The surface this binder covers, on N(4)-acetylcytidine amidohydrolase from Vibrio atlanticus, is built from strands, loops and helices and mixes hydrophobic side chains with charged ones. The binder is a 69-residue minibinder with three helices. All structures and binding outcomes here are computed, not measured.

Target sequence: MTAPTTMTFFERFETDILSGKKTITIRDESERNYQPGSVVEVSTLEQGRVFCNLKIISVEPILFYDLGEFHAQQENMTLDVLKDVIQDIYPGISQLYVVSYELV

Starting binder, our first lead: DELMTKKEKRKLYKKFVRTARKLKKKKKKSQRSFKKVAKMFYNYLNDGDIEVTKSTGQYQRRDLLKAAL

Folding the sequences together gives this model.
Amino acid sequence: MTAPTTMTFFERFETDILSGKKTITIRDESERNYQPGSVVEVSTLEQGRVFCNLKIISVEPILFYDLGEFHAQQENMTLDVLKDVIQDIYPGISQLYVVSYELV
Amino acid sequence: DELMTKKEKRKLYKKFVRTARKLKKKKKKSQRSFKKVAKMFYNYLNDGDIEVTKSTGQYQRRDLLKAAL
Repeated sequence: MTAPTTMTFFERFETDILSGKKTITIRDESERNYQPGSVVEVSTLEQGRVFCNLKIISVEPILFYDLGEFHAQQENMTLDVLKDVIQDIYPGISQLYVVSYELV
Repeated sequence: DELMTKKEKRKLYKKFVRTARKLKKKKKKSQRSFKKVAKMFYNYLNDGDIEVTKSTGQYQRRDLLKAAL
């Protein structure tokens, strides 16, 4: 599989990404193949509107059990809500991946 | 992999909406954006030209909701 060249977020994250408050996203194994050093085009899910480009810094594995306050703060949620949402999206998941990025 | 029934599509849509509600803040703009995404998923499930299976319905739900992370 080739590395993805795009990334999509709910519009609620646009300000956090543009301000540098949100520098990670959390994904499952199907999206572990972002290439560090590559640039992805970022759009809102709701409108498909491109609003920035991000350079991928790293893709690091993390266990669901090890999610903490840093991840919750990054996602603008409490930790309990973050874990609940992740289980709703990916029922039963244990192995996640932290994709780190920066504005370009 | 089996086609989804109308009842199964309705249940999956309700599950989508429940998850998405956990993500919205009570700001008016956030509510409008949430409604748009929920409609996108509803339209996917009920497109008369698409045969939605249990696996493709679940995949589309995850593909949309991962934007919440």

The first mutant has leucine in place of Lys27, lysine in place of Ser55 and leucine in place of Ala68. In silico, these binder mutations should not alter affinity. Leu27 gains contact with the target's Arg12 and Asn76, Lys55 finds no steady partner, and Leu68 rests on target Phe10 as alanine did. Other contacts are traded along helix 1, and the starting design remains the current lead.

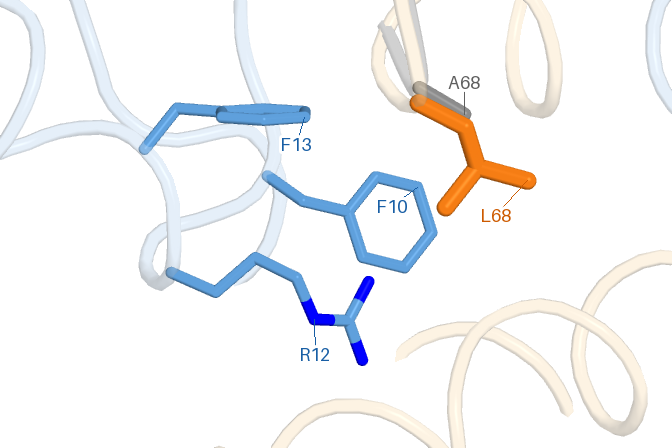
Leucine (orange) in place of Ala68 (gray), with target Phe10, Arg12 and Phe13 in blue. The close-ups each come from a single predicted structure, whose polar contacts are dashed; the discussion ignores those that don't recur across predictions.

Let's talk about leucine in place of Lys29, threonine in place of Ser33 and isoleucine in place of Lys36. Together they are predicted to help binding. Leu29 and Thr33 both settle against target Phe10, the hydrogen bond from position 33 moves from target Glu11 to Glu46, and Ile36 retains contact with that same Glu46. Better burial of the aromatic ring may explain the gain, though no single mutation can take the credit. All three carry forward.

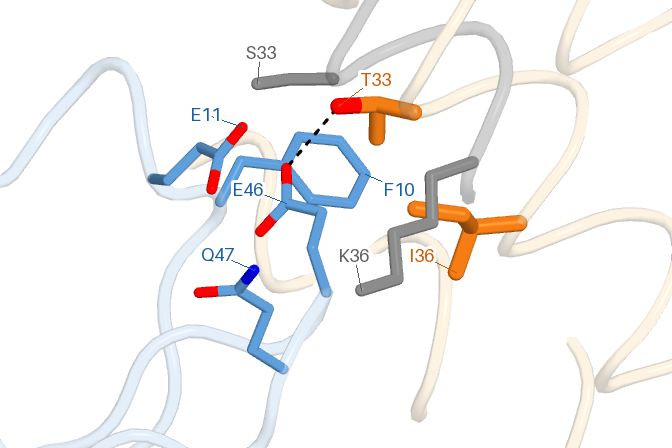
Threonine in place of Ser33 and isoleucine in place of Lys36, with target Phe10, Glu11 and Glu46.

With tyrosine in place of Thr19 and tryptophan in place of Leu29, the prediction is strongly unfavorable. In the current lead, Thr19 lies against target Asp88 and Leu29 against target Phe10. Large rings might crowd these sites, but the mutant cannot be placed reliably enough to tell. Neither mutation is kept.

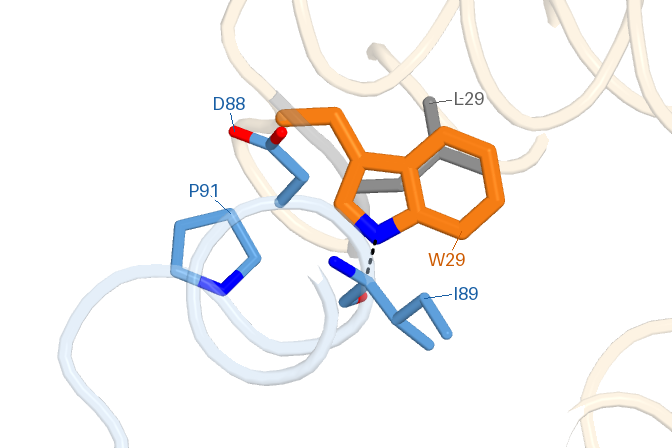
Tryptophan in place of Leu29, with the old binder overlaid on the new pose and target Asp88, Ile89 and Pro91 drawn.

Here's my read on isoleucine in place of Met40, leucine in place of Arg61 and aspartate in place of Ala67: probably a loss in modelled affinity. Asp67 gains a salt bridge to target Arg27. However, Ile40 only grazes target Leu45, where methionine packed, and Leu61 cannot reproduce arginine's hydrogen bonds to the target backbone at Asp88 and Ile89. The losses seem to outweigh the new charge pair, and the current lead stands.

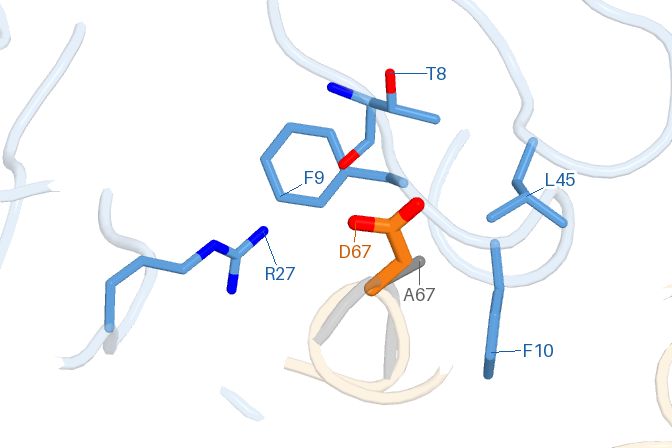
Aspartate in place of Ala67, with target Phe10, Arg27 and Leu45.

The next mutant carries tyrosine in place of Lys66, leucine in place of Ala67 and lysine in place of Leu69; predicted affinity falls sharply. In the current lead, Lys66 pairs with target Glu31, Ala67 makes a backbone hydrogen bond with target Phe10, and Leu69 nestles against target Ile86 and Ile89. Putting a charge among those isoleucines could be costly, but the mutant's binding mode is too uncertain to assign blame. We discard it.

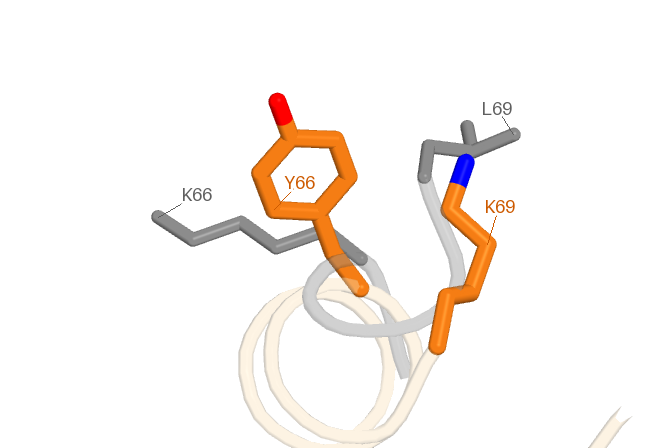
Lysine in place of Leu69 and tyrosine in place of Lys66, with the old binder overlaid on the new pose.

A mutant with asparagine in place of both Leu23 and Arg32 is compared with the current lead, and its computed binding is far worse. Leu23 normally leans on target Val85 and Asp88, while Arg32 forms a salt bridge with target Glu11. Short, neutral and polar, asparagine is a poor substitute in either role, although there is no dependable model of the new contacts. Both mutations are dropped.

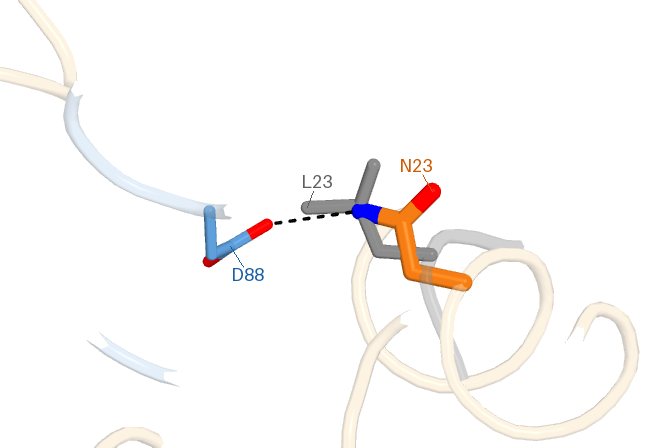
Asparagine in place of Leu23, with the old binder overlaid on the new pose and target Asp88 drawn.

In silico, arginine in place of Lys22, leucine in place of Lys27 and glycine in place of Lys28 should raise affinity. Arg22 turns a simple contact with target Asp88 into a salt bridge. Leu27 fits against the target's hydrophobic Phe13, Met77 and Val85, and its backbone hydrogen-bonds to target Arg12. Gly28 removes a positive charge beside that arginine. Leu27 brought no net gain in the first mutant, so any benefit from it probably depends on its neighbors. This becomes the current lead.

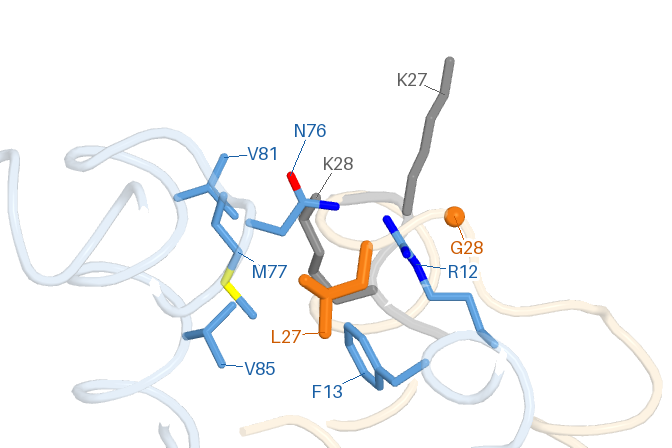
Leucine in place of Lys27 and glycine in place of Lys28, with target Arg12, Phe13, Met77 and Val85.

Consider asparagine in place of Arg22 and tyrosine in place of Ala67. The pair leaves predicted binding about the same. Asn22 gives up the salt bridge to target Asp88, while Tyr67 keeps the backbone bond to target Phe10 and also reaches target Thr8. The effects may cancel, or both may be small. Neither mutation is adopted.

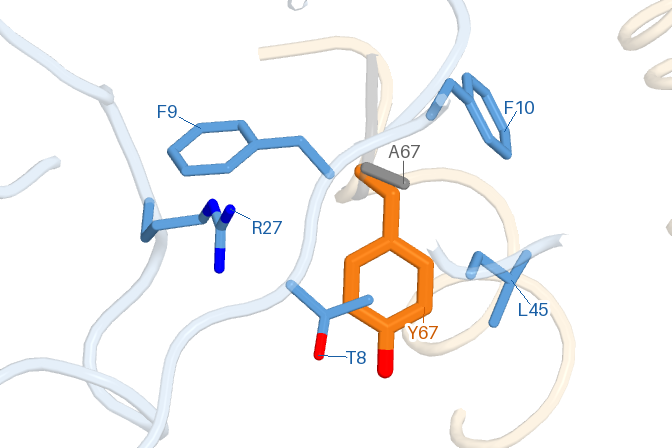
Tyrosine in place of Ala67, with target Thr8, Phe9, Phe10 and Leu45.

For lysine in place of Arg32, methionine in place of Arg61 and glycine in place of Ala67, the computed effect is unfavorable. Lys32 preserves the salt bridge to target Glu11, but Met61 loses the hydrogen bonds to the target backbone. Gly67 still bonds to target Phe10, yet lacks the methyl group that packed there and against target Phe9 and Leu45. Positions 61 and 67 are the likelier causes, and we keep the current lead.

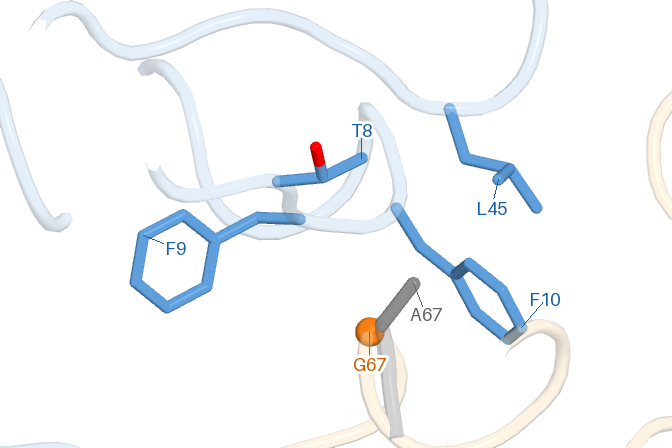
Glycine in place of Ala67, with target Phe9, Phe10 and Leu45.

My read on glutamate in place of Lys11, lysine in place of Glu51 and glycine in place of Ala68: probably no real difference in predicted affinity. Neither reversed charge has a steady partner on the target. Gly68 loosens its contact with target Phe10, apparently at little cost. The current lead is unchanged.

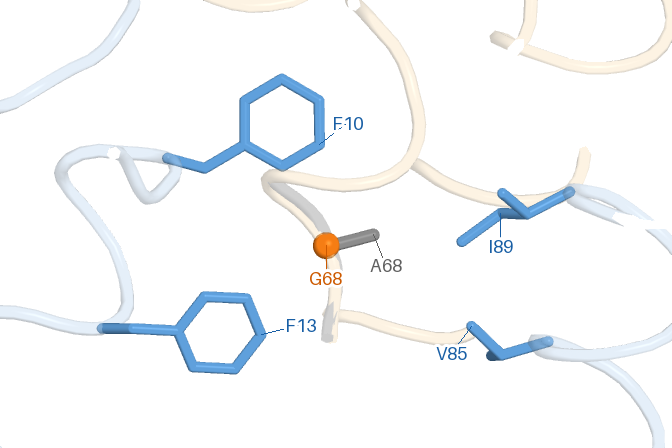
Glycine in place of Ala68, with target Phe10, Phe13 and Val85.

Now the binder takes lysine in place of Arg32 and asparagine in place of Asp49; modelled affinity roughly matches the current lead. Position 49 stays off the interface. This time Lys32 loses the salt bridge to target Glu11 and merely brushes target Gln47, suggesting that the bridge is dispensable. Neither change carries forward.

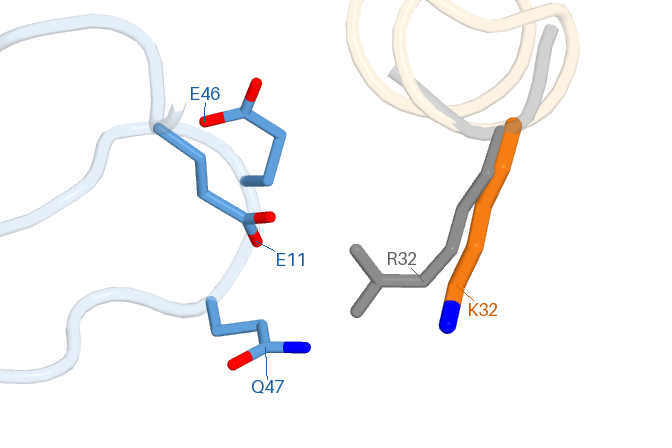
Lysine in place of Arg32, with target Glu11, Glu46 and Gln47.

Set against the current lead, a mutant with proline in place of Gly48 and glutamine in place of Tyr59 is predicted to bind slightly better. The contacts do not explain this: before and after, position 48 has no steady partner and position 59 only skims target Ser30. Proline might stiffen its loop. Both mutations are kept.

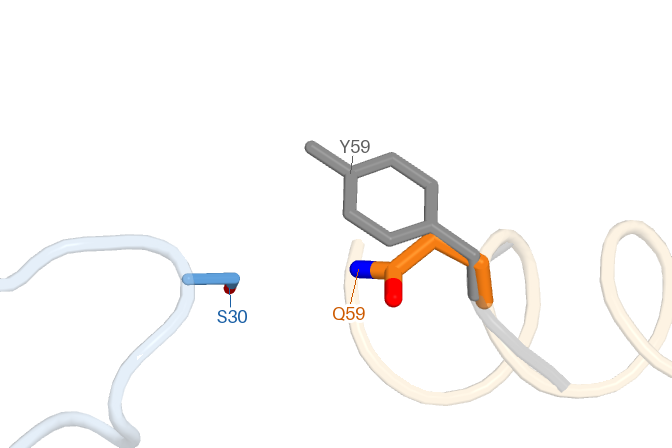
Glutamine in place of Tyr59, with target Ser30.

In silico, asparagine in place of Thr19, arginine in place of Ile36 and glutamate in place of Lys66 should lower affinity. Asn19 largely withdraws from target Asp88, while Arg36 adds a hydrogen bond to the backbone of target Glu46. Glu66 pairs with target Arg27 and hydrogen-bonds to target Tyr90, but it sits near the target's acidic Asp28 and Glu31, the latter being lysine's former partner. Repulsion there may contribute to the loss. The current lead stays.

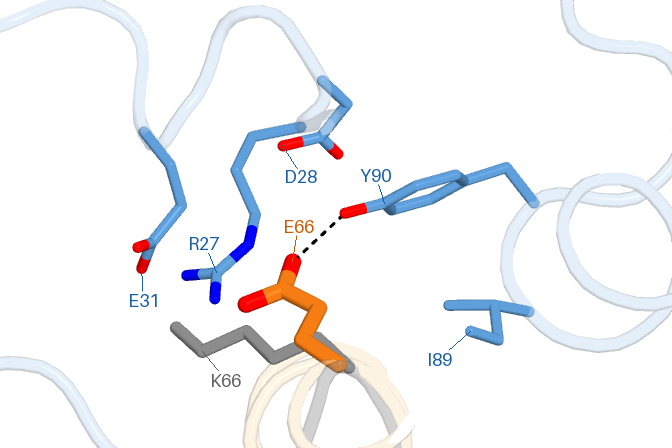
Glutamate in place of Lys66, with target Arg27, Asp28, Glu31 and Tyr90.

Let's turn to glutamine in place of Leu29, tyrosine in place of Arg62 and methionine in place of Leu69. They are expected to hurt binding. Gln29 loses contact with target Arg12 and sets a polar group by target Phe10, while Tyr62 lies on target Tyr90 as arginine did. Met69 retains the backbone hydrogen bonds to target Lys22 and Thr25 but exchanges target Val85 and Ile89 for Ile26 and Tyr90. A poorer hydrophobic fit at position 29 or 69 is plausible, and the mutant is set aside.

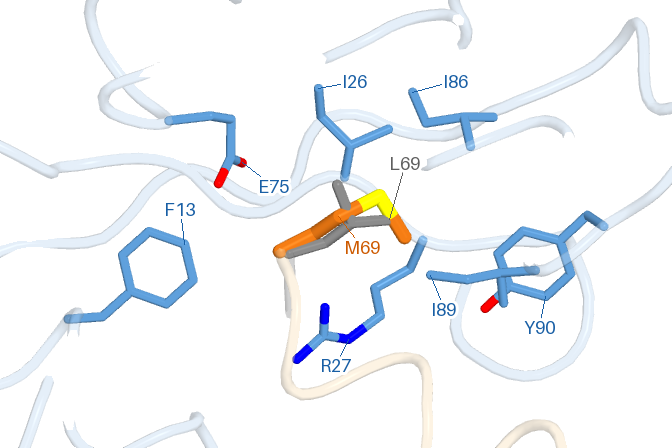
Methionine in place of Leu69, with target Ile26, Ile86, Ile89 and Tyr90.

The best design overall differs from the start by carrying Arg22, Leu27, Gly28, Leu29, Thr33, Ile36, Pro48 and Gln59, and its predicted binding is far better.

Final sequence: DELMTKKEKRKLYKKFVRTARRLKKKLGLSQRTFKIVAKMFYNYLNDPDIEVTKSTGQQQRRDLLKAAL

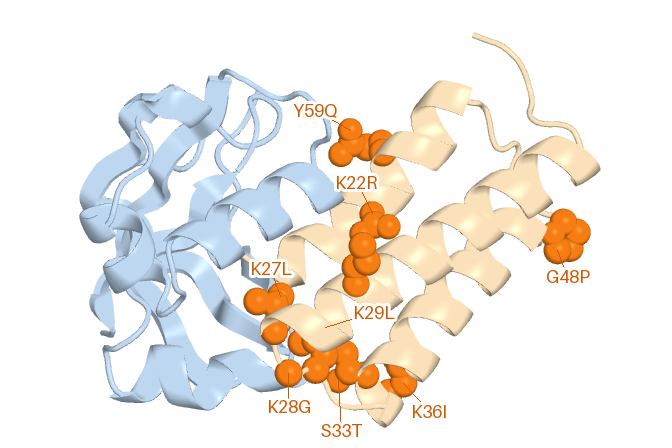
The final complex, with the target in pale blue, the binder in pale orange and side chains that differ from the start as orange spheres.

What does this target want from a binder? The predictions favor covering its hydrophobic surface with moderately sized side chains: Leu23 and Leu27 over the target's Phe13, Met77 and Val85 patch, Leu29 and Thr33 around target Phe10, and Leu69 against target Ile86 and Ile89. They also favor well-placed basic residues, with Arg22 and Lys26 facing target Asp88, Arg61 reaching the nearby target backbone, and Lys66 facing target Glu31. Binder position 67 supplies a backbone hydrogen bond to target Phe10 and accepts alanine or tyrosine, while position 68 appears tolerant.

Because the mutations come in groups, the warnings are inferences. The predictions disfavor designs with polar or charged side chains at binder positions 23, 29 or 69, bulky rings at 19 and 29 together, a hydrophobic replacement for Arg61, or like charges beside the target's Arg12 or Glu31.